An exposed leucine juts from a helix of the target, a DUF924 domain-containing protein, and the first and third helices of a 65-residue minibinder gather around it. All structures here are computed, and every change in binding is a prediction rather than a measurement.

Target sequence: MKNDTAALAADIVDFWKKAGPDKWFDKDAAFDNHFHDRFRDAHFAAARRELDGWLEGAESSLALMLLLDQFPRNCFRGTAHMYATDPLARFFADEAIRRGHDQAVSEDLRVFFYLPFSHAEDIAAQQRACDLNQPLGGLYLHHAEEHRDIVERFGRFPHRNGILLRETTPEERQYLEEGGFSG

Starting binder: SEYEERVEEVTEIIAKRIREWRRNPTITKEEFVQEMLDLAKEKEILPKDAKRLKREPLFFLNGKD

Each variant edits the best binder so far, called the parent, and is compared with it.

## Variant 1

The edits are Arg19 to Asn, Arg52 to Thr, Gly63 to Tyr and Lys64 to Gln. The arginines touch target Glu146 and Leu136 respectively, Gly63 makes only glancing contacts, and Lys64 hydrogen-bonds to target Trp24, Gln70, Arg73 and Asn74.

Together they are predicted to weaken binding greatly. No reliable pose emerges, so disruption of the lysine's network is only a possible cause.

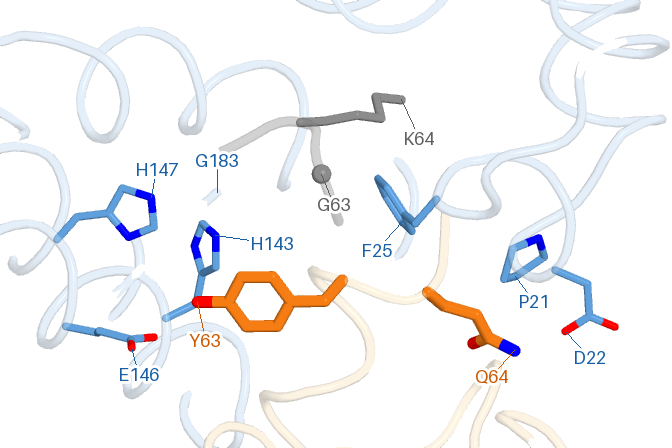
Lys64 to Gln and Gly63 to Tyr are overlaid on the parent's pose, with old side chains gray, new ones orange and target residues, including Phe25 and His143, blue. Only one of the repeated predictions is pictured each time, with dashes for its possible hydrogen bonds; some don't hold up in repeat predictions, and the text doesn't count them.

## Variant 2

Ala15 goes to Tyr, Glu56 to Lys, Phe59 to His and Leu61 to Thr. Ala15 rests on target His142, Glu56 on target Leu139 and Tyr140, and Phe59 on target Val111 and Tyr140, while Leu61 grazes target Phe25.

This variant is less likely to bind, by the model. Its placement is uncertain, but the charge reversal or the more polar ring may suit this largely hydrophobic surface poorly.

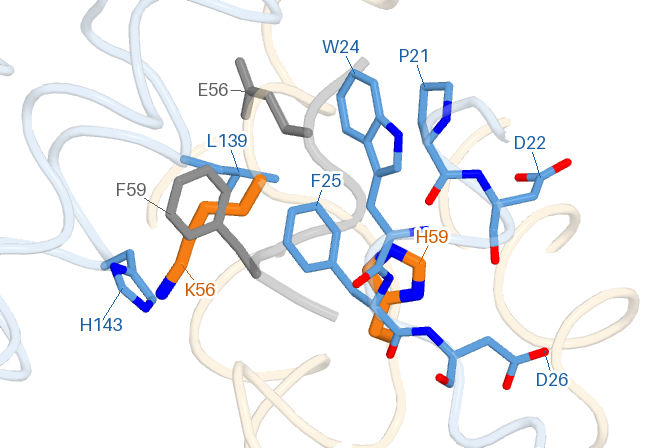
Phe59 to His and Glu56 to Lys are overlaid on the parent's pose near target Phe25, Leu139 and His143.

## Variant 3

Leu53 to Phe and Phe60 to Trp enlarge side chains lying against target Leu139. Asn62 to Thr alters a residue that skims target Phe25, Arg77 and Gly183.

The set is predicted to destabilize the complex severely. Crowding around target Leu139 is plausible, though there is no dependable pose to check.

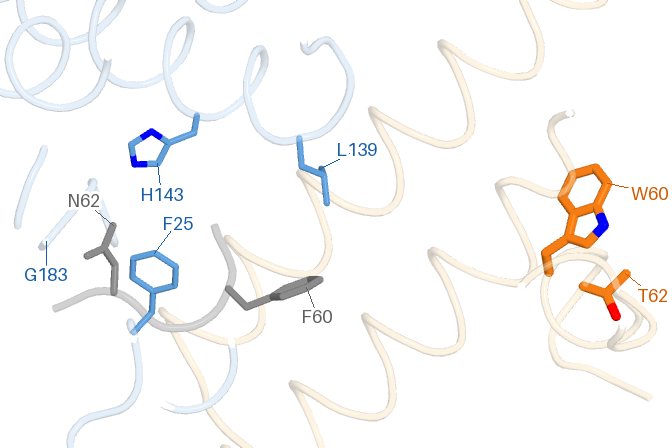
Asn62 to Thr and Phe60 to Trp are overlaid on the parent's pose beside target Phe25 and Leu139.

## Variant 4

Thr26 to Asn and Met36 to Leu lie off the interface, while Gly63 to Pro and Asp65 to Gly alter the binder's tail. Gly63 grazes target Gly183, and Asp65 forms salt bridges with target Arg73 and Arg160.

The combination is predicted to be neutral, and the parent stays. Pro63 leans on target Gly183, and the Gly65 backbone hydrogen-bonds to target His159 and Arg160, perhaps offsetting the lost salt bridges.

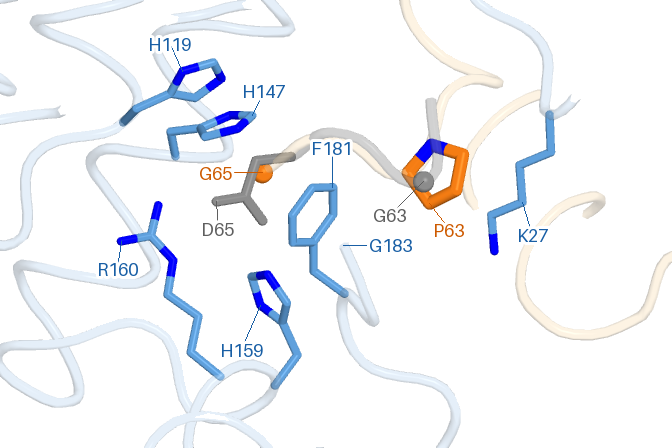
Asp65 to Gly and Gly63 to Pro appear with target His159, Arg160 and Gly183.

## Variant 5

Pro57 to Phe changes a third-helix residue with no lasting target contact.

The edit is predicted to strengthen binding greatly and is carried forward. Phe57 only brushes target Leu139, but binder Phe60 gains packing against target His142 and Glu146, and binder Glu12 hydrogen-bonds to that histidine. A few contacts lapse, including binder Asp65's salt bridge to target Arg73. Proline lacks the amide hydrogen that helices use, so removing it probably lets this helix seat better.

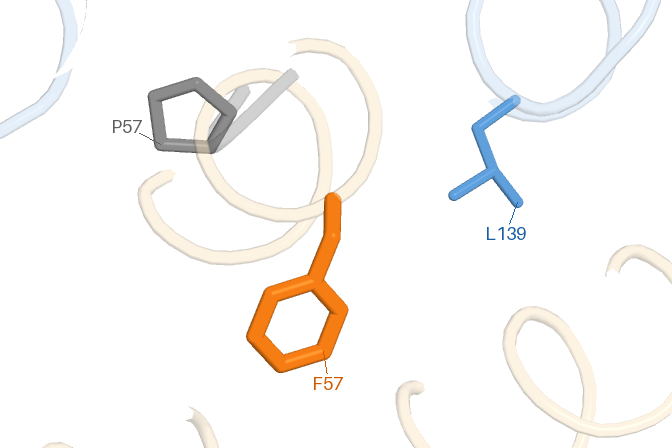
Pro57 to Phe is shown by target Leu139, with the old binder overlaid on the new pose.

## Variant 6

The edits are Arg19 to His, Phe59 to Thr, Gly63 to Phe and Asp65 to Gln. Phe59 fills a pocket of target Phe25, Val111, Leu115, Tyr140 and His143. Arg19 hydrogen-bonds to target His142, Gly63 skims target Phe181, and Asp65 pairs with target Arg160.

The result is predicted to be strongly deleterious. His19 bonds to target Glu146, Phe63 finds no steady partner, and Gln65 gives up the salt bridge. Thr59 reaches only target Phe25 and Tyr140, so an underfilled pocket may contribute.

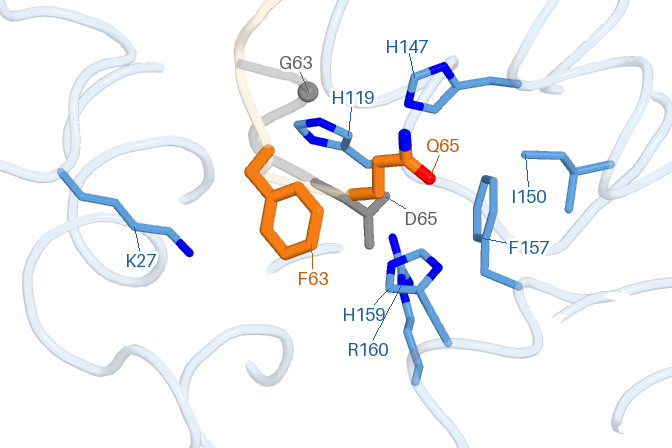
Asp65 to Gln and Gly63 to Phe appear with target His147, His159 and Arg160.

## Variant 7

Gly63 to Ser adds a small side chain where the tail lightly touches target Phe181 and Gly183.

This is predicted to stabilize the complex, and it becomes the parent. Ser63 sits against target Phe181, and binder Asp65 regains its salt bridge with target Arg73. Serine may fill a small gap while making the tail less flexible.

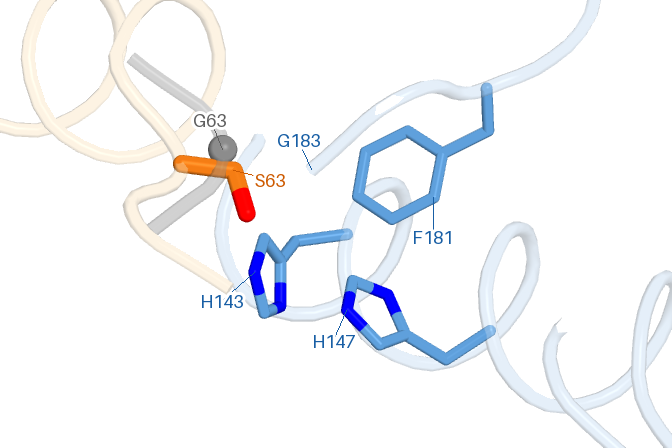
Gly63 to Ser is shown among target His143, Phe181 and Gly183.

## Variant 8

Ile14 goes to Val, Phe59 to Ile and Asp65 to Val. Ile14 grazes target Leu139, Phe59 occupies its pocket, and Asp65 pairs with target Arg73 and Arg160.

By the model, this variant is far less likely to bind. Val14 meets target Leu139, but Ile59 falls short of target Val111 and Leu115, and Val65 trades salt bridges for packing against target His147 and Phe157. Either loss could matter.

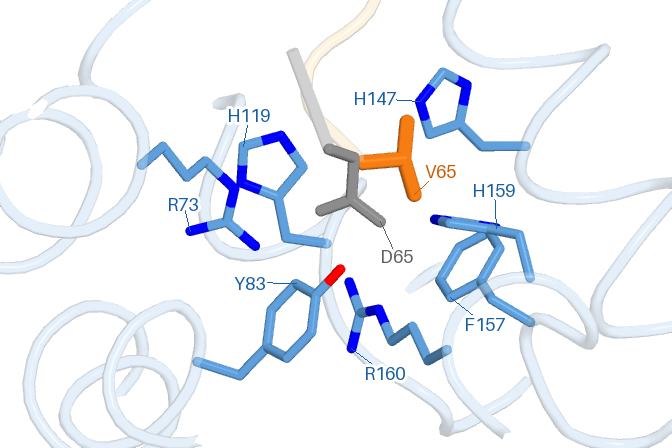
Asp65 to Val appears with target Arg73, Phe157 and Arg160.

## Variant 9

The edits are Arg52 to Tyr, Leu53 to Val, Leu58 to Phe and Asn62 to Met. Arg52 pairs with target Glu107, Leu53 brushes target Leu139, and Leu58 and Asn62 both lie against target Phe25.

They are predicted to weaken binding sharply. Without a trustworthy pose, contacts cannot explain the drop.

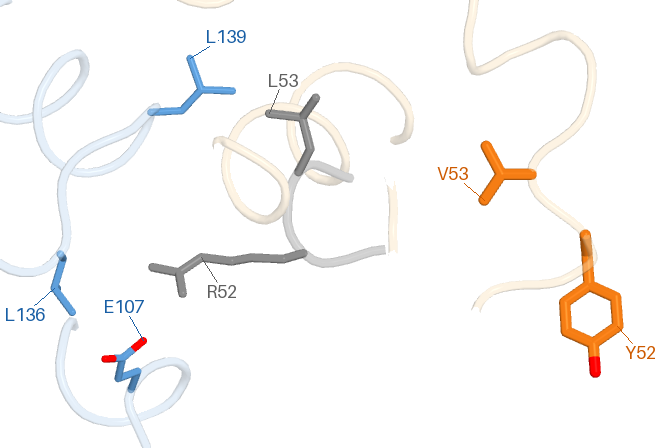
Arg52 to Tyr and Leu53 to Val are overlaid on the parent's pose near target Glu107, Leu136 and Leu139.

## Variant 10

Thr11 goes to Val, Ile14 to Phe, Arg23 to Lys and Asp65 to Ser. Thr11 covers target Gly138 and Leu139, Ile14 grazes that leucine, Arg23 touches target Gly179, and Asp65 bridges target Arg73 and Arg160.

The set is predicted to be beneficial, and all its edits are kept. Val11 and Lys23 retain the old contacts, and Phe14 settles onto target Leu139. Ser65 loses the salt bridges but hydrogen-bonds to target His147 and, through its backbone, to target His159, Arg160 and Gly183. Better nonpolar cover of the leucine and the rearranged tail may both help.

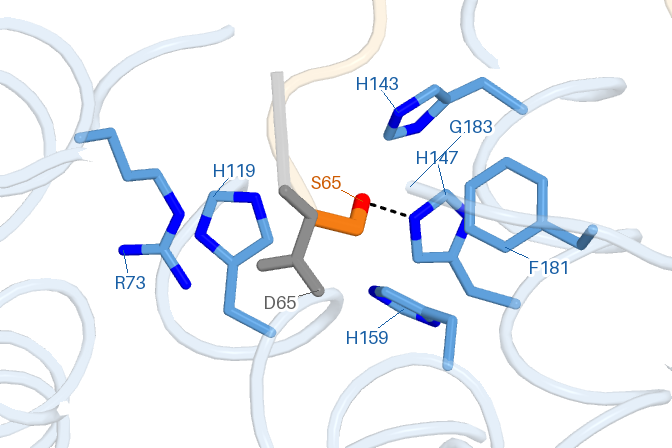
Asp65 to Ser is shown with target His147, His159 and Gly183.

## Variant 11

Asn62 to Tyr replaces a residue that lies against target Phe25 and hydrogen-bonds to its backbone.

The edit is predicted to destabilize the complex. Tyr62 keeps the packing but loses the bond, and binder Ser63 leaves target Phe181. The compact amide probably helps position the tail.

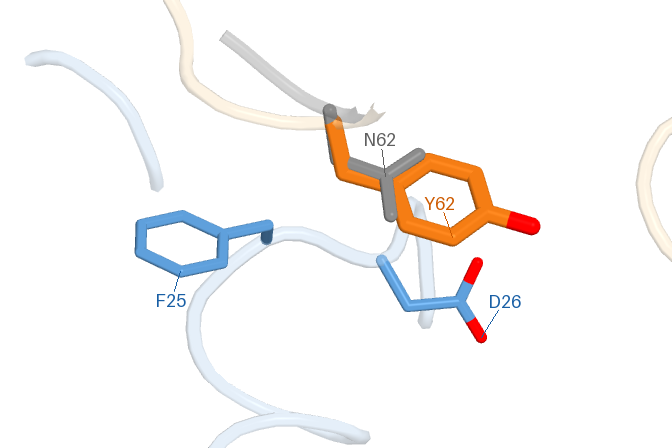
Asn62 to Tyr appears beside target Phe25 and Asp26.

## Variant 12

Phe57 to Leu shrinks a side chain that just reaches target Leu139.

The swap is predicted to be neutral, so the parent stands. Leu57 makes the same light contact, suggesting that the earlier gain comes from removing proline more than from adding a ring.

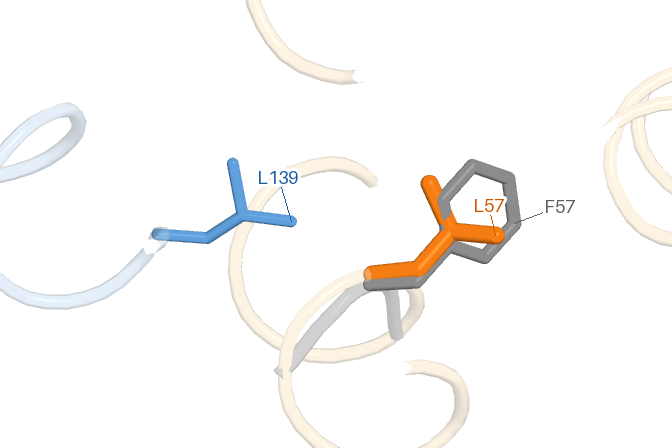
Phe57 to Leu is shown next to target Leu139.

## Variant 13

Met36 goes to Leu, Lys54 to Tyr and Phe57 to Leu. Met36 is off the interface, Lys54 skims target Asp22, and Phe57 skims target Leu139.

This variant is more likely to bind, by the model, and becomes the parent. Tyr54 lies against target Asp22 and hydrogen-bonds to it, while neither leucine adds a contact. The tyrosine is the likeliest contributor, although it is not isolated here.

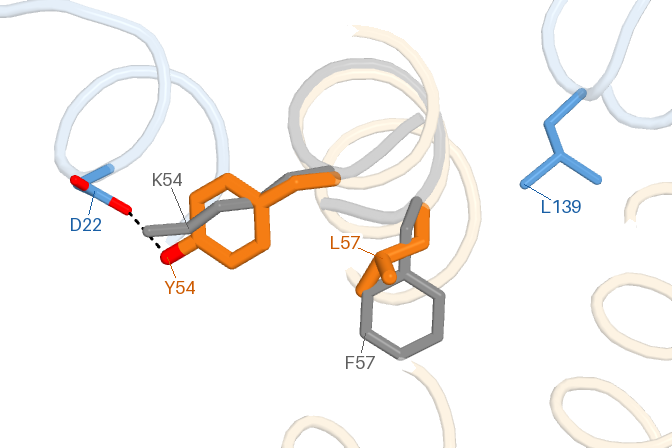
Lys54 to Tyr and Phe57 to Leu appear with target Asp22 and Leu139.

## Variant 14

Tyr54 to Phe removes only the hydroxyl from the side chain bonded to target Asp22.

The edit is predicted to weaken binding. Phe54 holds no steady contact, and binder Leu58 and Asn62 each lose an interaction with target Phe25. The hydroxyl appears to tether this edge of the interface.

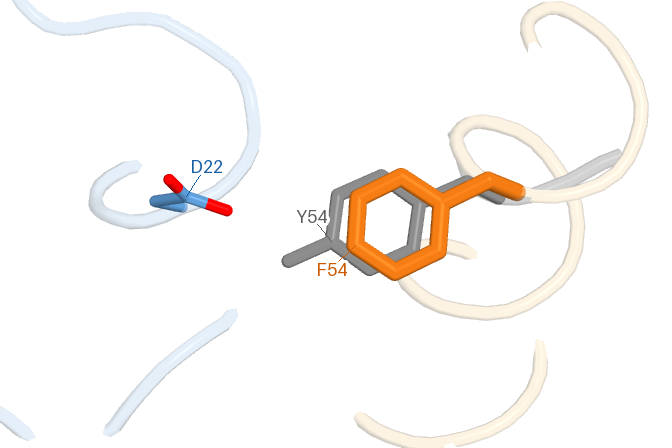
Tyr54 to Phe is shown beside target Asp22.

## Variant 15

Val11 to Thr, Lys23 to Arg and Ser63 to Gly restore starting residues. Val11 covers target Gly138 and Leu139, Lys23 grazes target Glu178 and Gly179, and Ser63 touches target Phe181 and hydrogen-bonds to target His143.

These reversions are predicted to be highly deleterious. Gly63 keeps only a backbone bond to target Gly183. Thr11 and Arg23 make no steady contact, and binder Glu12, Phe14 and Ala15 lose theirs, suggesting that the first helix shifts.

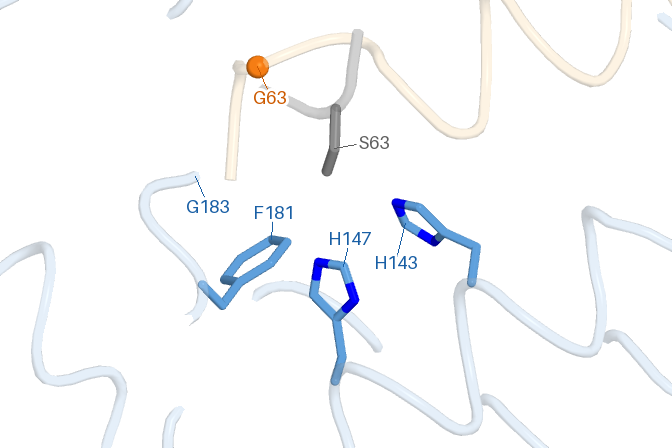
Ser63 to Gly appears among target His143, Phe181 and Gly183.

## Variant 16

Phe59 to Asn changes the residue enclosed by target Phe25, Val111, Leu115, Tyr140 and His143.

It is predicted to destabilize the complex. Asn59 touches only target Phe25 and Tyr140, and seems too short and polar for the rest of the pocket.

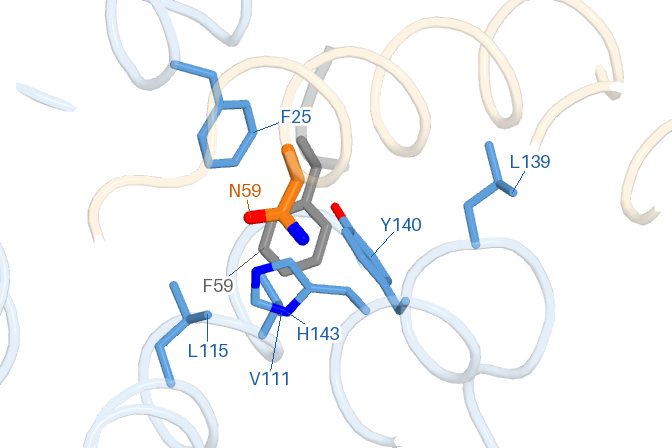
Phe59 to Asn is shown with target Phe25, Val111, Leu115 and Tyr140.

## Variant 17

Ser65 to Asn alters the terminal residue, whose side chain hydrogen-bonds to target His147 and whose backbone bonds to target Tyr83, His159 and Arg160.

The edit is predicted to leave binding about the same and is not kept. Asn65 bonds to the same partners, now reaching the arginine with its side chain, which probably makes the exchange even.

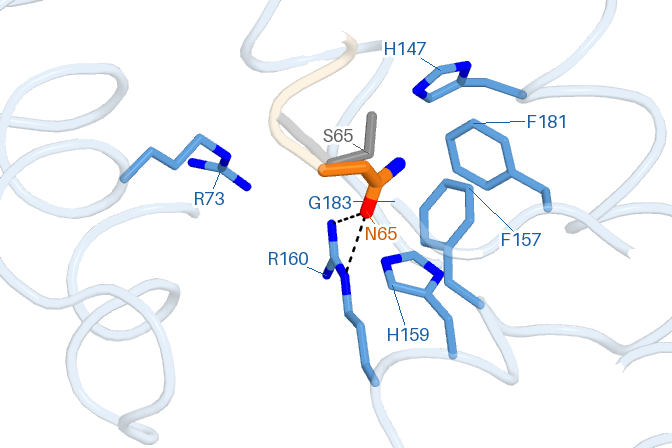
Ser65 to Asn appears with target His147, His159 and Arg160.

## What the predictions favor

The best design is variant 13, predicted to bind far more strongly than the start. It carries Val11, Phe14, Lys23, Leu36, Tyr54, Leu57, Ser63 and Ser65.

Final binder: SEYEERVEEVVEIFAKRIREWRKNPTITKEEFVQELLDLAKEKEILPKDAKRLYRELLFFLNSKS

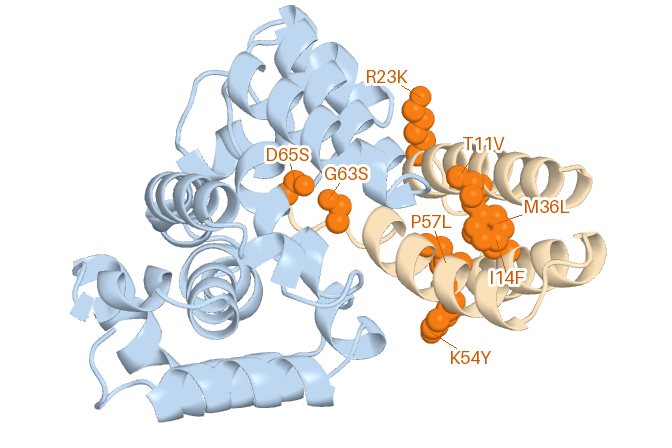
The final complex shows the target in pale blue and the binder in pale orange, with side chains that differ from the start as orange spheres.

The predictions favor a hydrophobic center, with binder Val11, Phe14 and Phe60 around target Leu139, and a nonpolar aromatic ring at binder position 59 reaching target Val111 and Leu115. At binder position 57, either Leu or Phe serves as a helix-compatible residue.

Around that center they favor well-placed hydrogen bonds from the binder: Tyr54 to target Asp22, Asn62 to the backbone of target Phe25, and a small Ser63 to target His143. Binder Glu56 and Lys64 also make polar contacts, though neither is tested alone. Position 65 bonds largely through its backbone and accepts Ser or Asn, with no apparent need for a charge.

They disfavor proline at binder position 57, a small or polar residue at 59, loss of the hydroxyl at 54 and tyrosine at 62. Aromatic rings at 63 and extra bulk at 53 and 60 also look unfavorable, but that evidence comes only from combined edits.